Nanobody swaps against an Ig-like domain-containing protein

The target was an Ig-like domain-containing protein from Eubacteriales, possibly just one domain of it.

Target sequence: MKILMKSVDMICLNSFDGAITPIKFRWCEDGQEPKIIRIDRILDQKTEKLAGNLMLVFTVQSIINNVERIFEMKYEVKSYKWYLYKL

Starting nanobody, numbered sequentially along the chain: DVQLQASGGGSVQAGGSLRLSCVASQNINSLHFMGWYRQVPGSQRERVALIGRTATSYAGSVEGRFTISRDNAKNSIYLQMNNLKPEDSAVYYCRANRYRDYWGQGTQVTVSS

Every structure and binding outcome here was computed, and none was measured.

The first mutant combined L50M, I51V, T56N and R95G, and was predicted to weaken binding greatly. In the starting nanobody, L50 lay against the target's L43 and T59, R95 hydrogen-bonded to the backbone of L43, and I51 and T56 grazed the target's I70. The mutant could not be placed reliably, and no individual swap could be blamed.

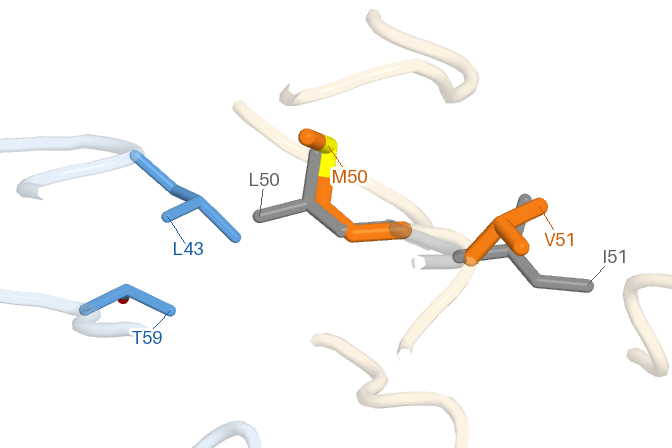
L50M and I51V overlaid on the starting pose, with old side chains gray, new ones orange and the target's L43 and T59 blue. Dashes in these pictures mark polar contacts in a single prediction; the description keeps to bonds found in a majority of the models.

Together, L31F, S57N, R98L and Y99N outperformed the start in silico. Only position 57, in CDR2, had a steady contact, resting on the target's I70 as either serine or asparagine. The contacts therefore did not explain the gain. All four swaps were carried forward in the new parent sequence.

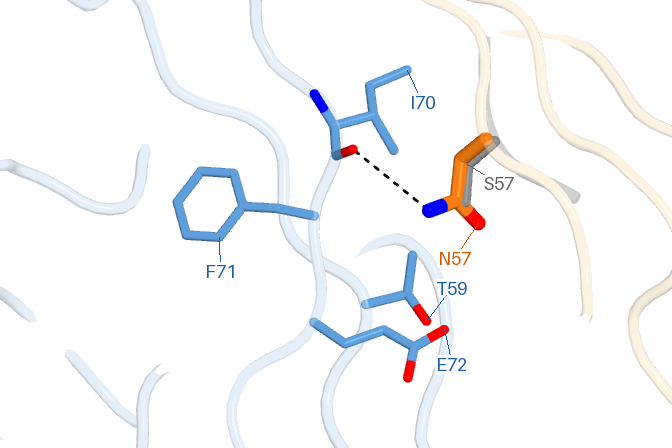
S57N beside the target's T59, I70, F71 and E72.

The calculation strongly disfavored the CDR2 mutant I51V, G52N, N57A and Y58A, and gave it no dependable binding position. Alanine shortened the side chain that had met the target's I70 and removed the Y58 ring near the target's E72. Asparagine added bulk where G52 had skimmed the target's Q61, E68 and I70. Either lost contact or crowding could have contributed.

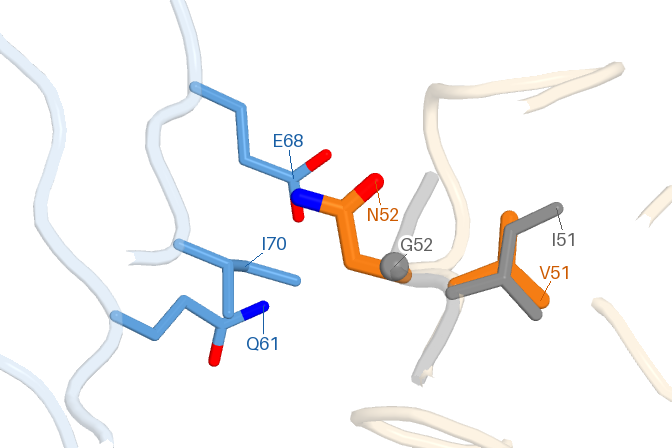
G52N and I51V on the parent pose, near the target's Q61, E68 and I70.

With F33L, L50N, G52P and A55P, affinity was expected to drop sharply. The binder's F33 and L50 had both covered the target's L43, while A55 made a backbone hydrogen bond to the target's E68. No trustworthy complex emerged, but polar asparagine is a poor partner for leucine, and prolines may have distorted CDR2.

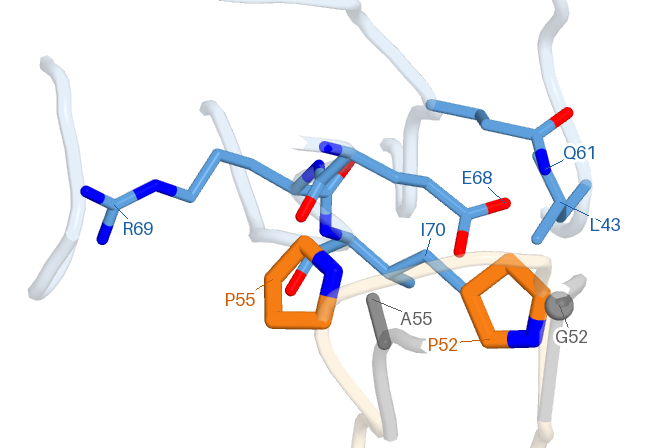
A55P and G52P on the parent pose, with the target's Q61, E68, R69 and I70.

The single swap R53H was superior by the score and joined the parent sequence. This CDR2 position made the same backbone hydrogen bond to the target's E68 before and after, leaving the improvement unexplained by contacts. Arginine's positive charge was apparently unnecessary, even with a glutamate nearby.

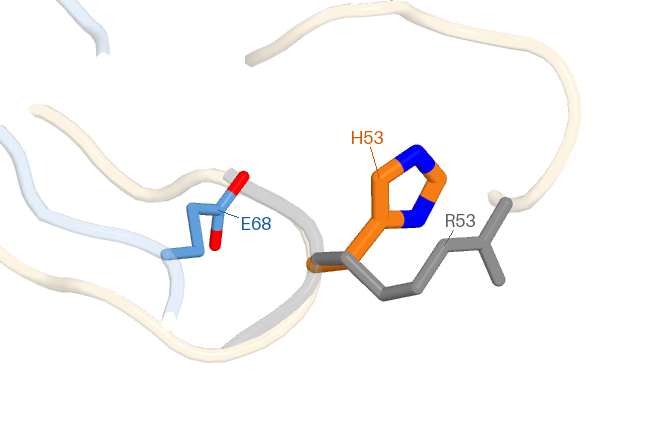
R53H next to the target's E68.

A mutant carrying F33Y, T54N, Y58Q and R95P badly underperformed the new parent sequence in silico. The binder's T54 had hydrogen-bonded to the target's E68 through both backbone and side chain, and R95 to the backbone of the target's L43. Asparagine has a different reach from threonine, and proline cannot donate a hydrogen bond. Without a reliable pose, these remained possible causes only.

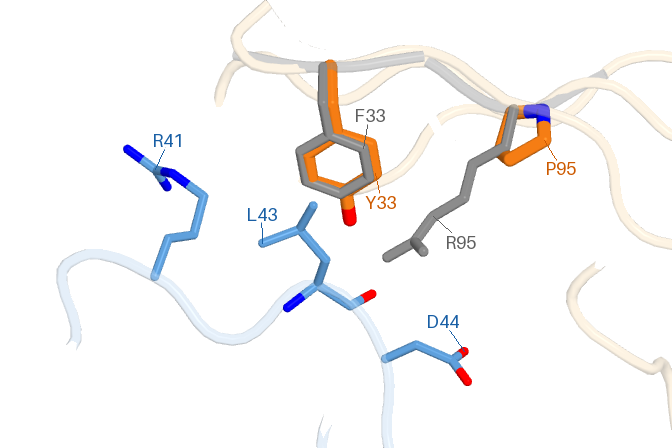
F33Y and R95P overlaid on the parent pose beside the target's R41, L43 and D44.

G52R alone was predicted to weaken binding severely. Glycine had sat in light contact with the target's Q61, E68 and I70, whereas the arginine mutant found no convincing placement. The likely lesson was that this part of CDR2 needed glycine's small size or its backbone freedom, however minor its contacts looked.

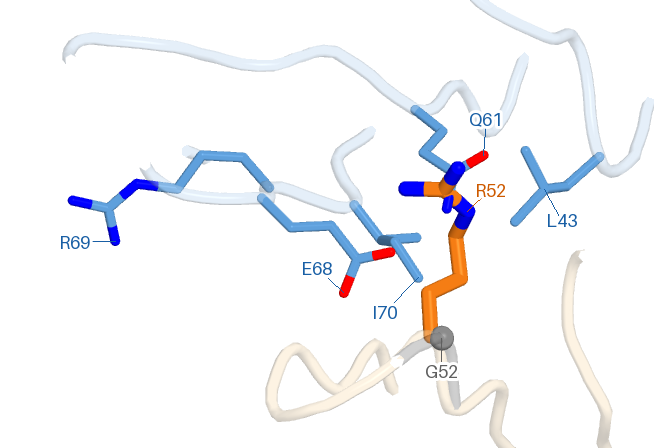
G52R on the parent pose, among the target's L43, Q61, E68 and I70.

Next came I51Y, G52P, N57R and N97I, a combination far inferior by the score. Larger side chains replaced I51 and N57, both near the target's I70, and isoleucine replaced a CDR3 asparagine that had brushed the target's R41. The new contacts were uncertain. Losing G52 was a plausible cause, though it was not isolated here.

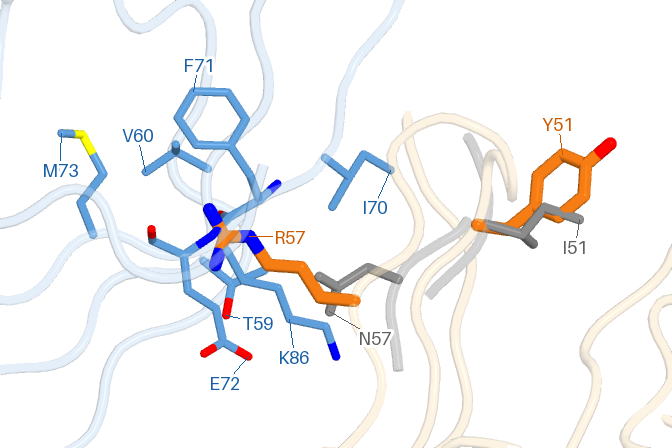
N57R and I51Y on the parent pose, near the target's T59, I70, E72 and K86.

F33Y, L50M, G52E and N97S were together expected to reduce affinity greatly, and yielded no credible complex. The swaps altered the binder's hydrophobic cover over the target's L43 and put an acidic side chain near the target's E68. Charge repulsion was conceivable, but a need for glycine better fitted the range of replacements that had fared poorly at position 52.

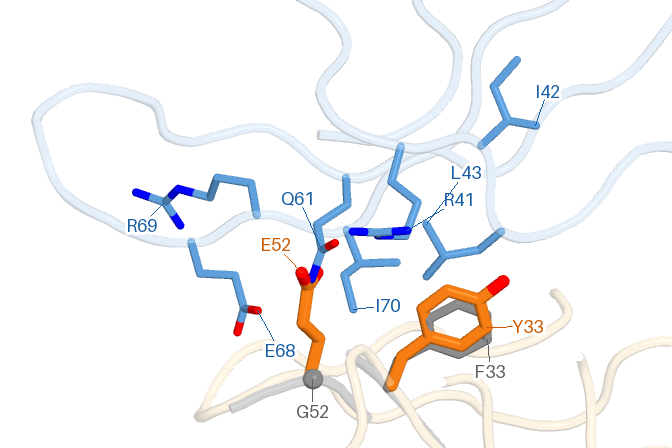
F33Y and G52E on the parent pose, with the target's R41, L43, Q61 and E68.

The mutant F33A, L50M, N57Y and Y58F was heavily disfavored by the calculation. A33 and M50 still touched the target's L43, but lost its R41 and T59, respectively. Y57 kept the target's I70 and added packing and a hydrogen bond with its E72. F58 made a backbone hydrogen bond to the target's K86, and the binder's R47 gained a salt bridge to the target's D44. These polar additions may have been outweighed by thinner packing around L43.

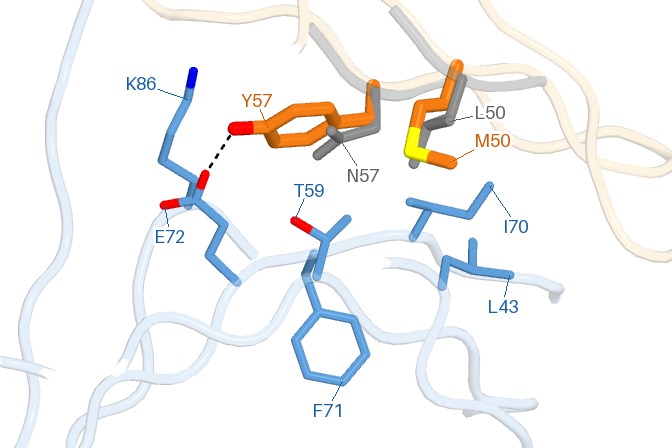
N57Y and L50M with the target's L43, T59, I70 and E72.

Predicted binding weakened markedly with F33W, T56S, Y58N and R95F, and no pose could be trusted. Tryptophan enlarged the CDR1 ring that had rested on the target's R41 and L43, while phenylalanine removed the donor for the bond to the L43 backbone. Either might have disturbed that patch, though the CDR2 swaps could also have mattered.

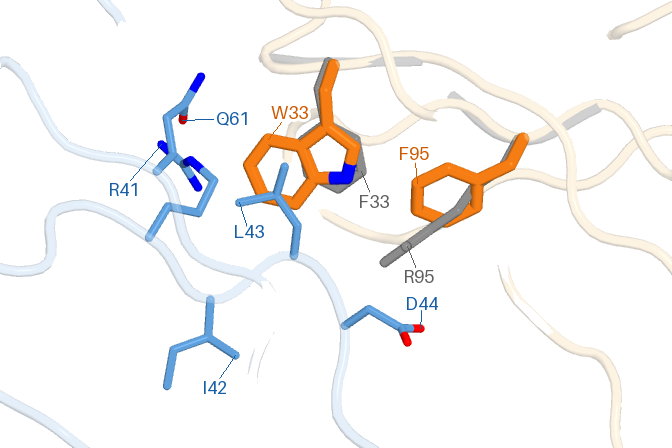
F33W and R95F on the parent pose, beside the target's R41, L43 and D44.

Combining F33N, I51L, T54N and Y58N gave a mutant that underperformed by a wide margin in silico. Small polar groups replaced the F33 ring on the target's R41 and L43 and the Y58 ring at the edge of its E72 and K86. The threonine bonded to the target's E68 changed too. The placement was unresolved, as was each swap's share of the loss.

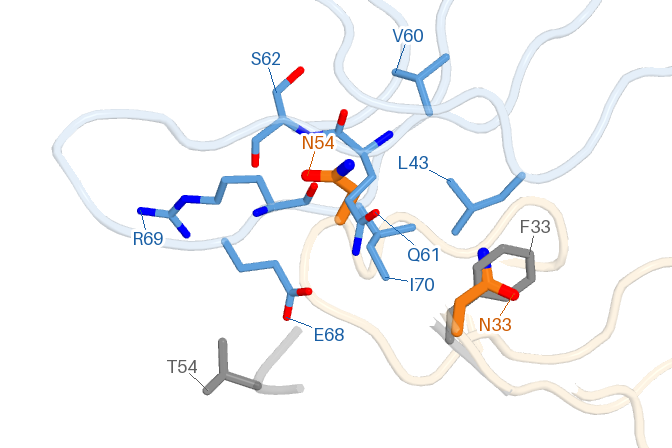
F33N and T54N on the parent pose, near the target's L43, Q61 and E68.

On its own, R95F was far inferior by the score. The CDR3 arginine had hydrogen-bonded to the backbone of the target's L43, which a phenylalanine side chain cannot do, and the mutant had no well-defined pose. Alongside the glycine and proline mutants, this suggested that the arginine served as an anchor.

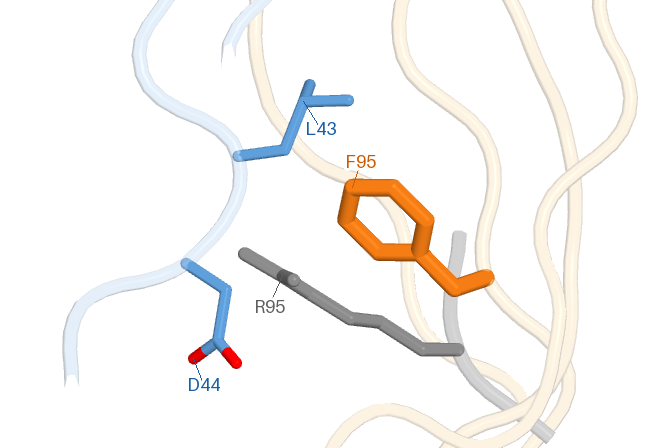
R95F beside the target's L43 and D44.

The set H32A, A55P, Y58F and N97W was expected to reduce affinity steeply. In CDR1, H32 had both leaned on and hydrogen-bonded to the target's R41, roles that alanine is poorly equipped to fill. Tryptophan added bulk near that same arginine, and proline may have disrupted the backbone bond to the target's E68. No reliable complex was available to distinguish these ideas.

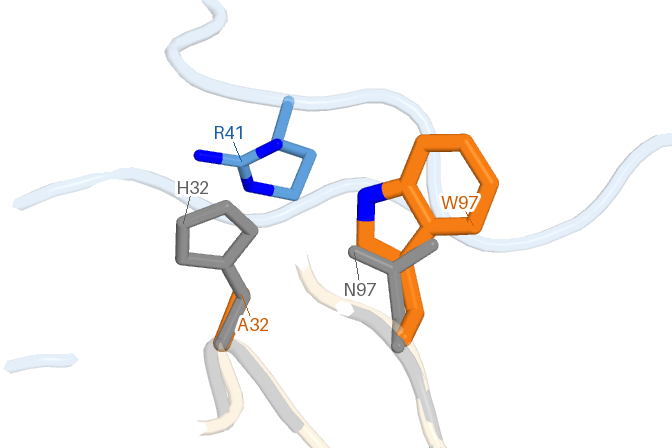
H32A and N97W overlaid on the parent pose around the target's R41.

The calculation strongly disfavored A55V. Alanine had nestled against the target's E68, R69 and I70 while making a backbone hydrogen bond to E68. Valine still touched E68 and I70 but lost that bond and the R69 contact, and the binder's E63 lost its salt bridge to the target's K86. The branched side chain probably kept CDR2 from seating closely.

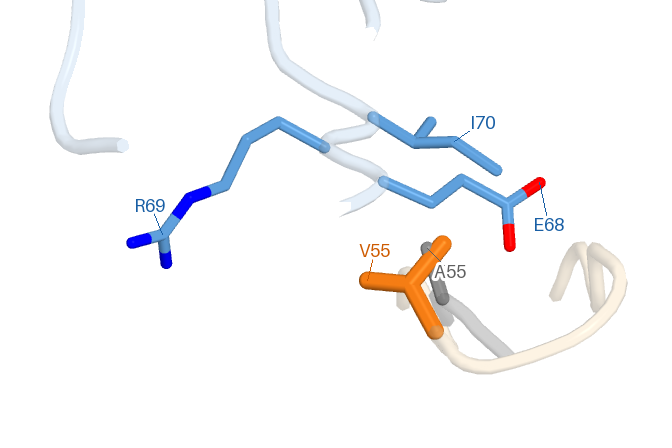
A55V against the target's E68, R69 and I70.

At the same position, A55E was predicted to weaken binding greatly. Glutamate preserved the backbone bond to the target's E68 and the contacts with its R69 and I70, but no longer packed against E68. Like charges may have repelled, although a tight fit suited to alanine would account for the valine result as well.

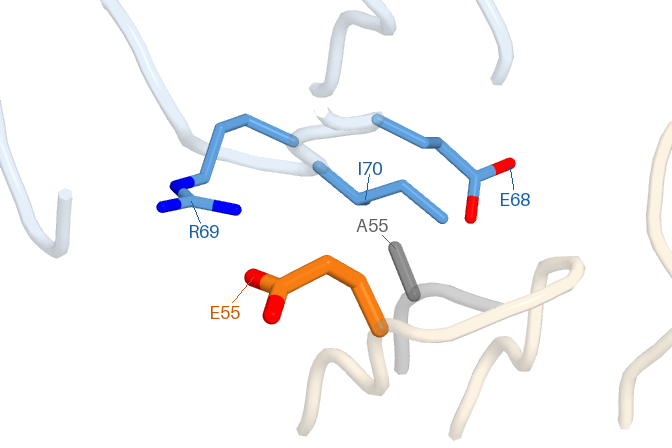
A55E with the target's E68, R69 and I70.

N57Y by itself underperformed the parent sequence in silico. Tyrosine retained the target's I70, reached its T59 and E72, and hydrogen-bonded to E72, while the binder's R47 gained a salt bridge to the target's D44. The contacts did not explain the decline, a reminder that a busier interface need not be a better one.

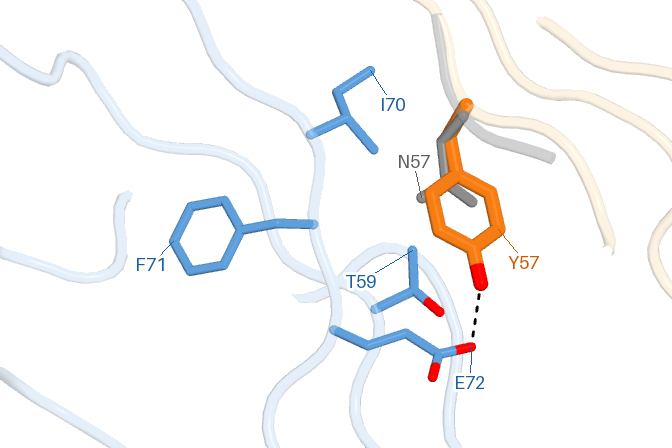
N57Y beside the target's T59, I70, F71 and E72.

The best design overall carried L31F, R53H, S57N, R98L and Y99N. It was far superior to the start by the score, and its interface was predicted with moderate confidence.

Final sequence: DVQLQASGGGSVQAGGSLRLSCVASQNINSFHFMGWYRQVPGSQRERVALIGHTATNYAGSVEGRFTISRDNAKNSIYLQMNNLKPEDSAVYYCRANLNRDYWGQGTQVTVSS

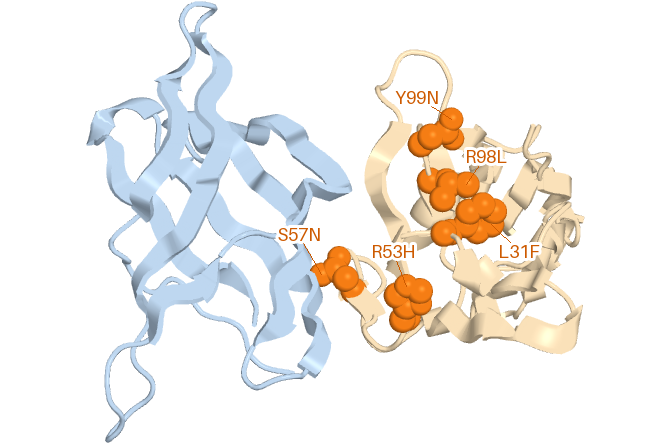
The whole final complex, with the target pale blue, the binder pale orange and side chains that differ from the start as orange spheres.

Against this target's strands, the predictions favored a binder that held on around L43 and along E68 to I70. Around the target's L43, that meant an aromatic F33, an aliphatic L50 and a hydrogen-bonding R95, with H32 engaging the target's R41. Along E68 to I70, it meant a close-fitting CDR2: glycine at 52, alanine at 55, backbone bonds from positions 53 to 55 and a hydroxyl at 54. Histidine was preferred to arginine at 53, and asparagine to tyrosine at 57. The framework added polar contacts that no swap tested, from Y37 to the target's D44, R47 to its T59 and E72, and E63 to its K86.

The clearest things to avoid, judging by the single-swap predictions, were larger side chains at 52 or 55 and an aromatic ring in place of R95. Changes at H32, F33, L50 and T54 were disfavored too, but were only tried in combination. The favored designs left all of these residues intact and improved through swaps that kept the existing contacts at the edited positions.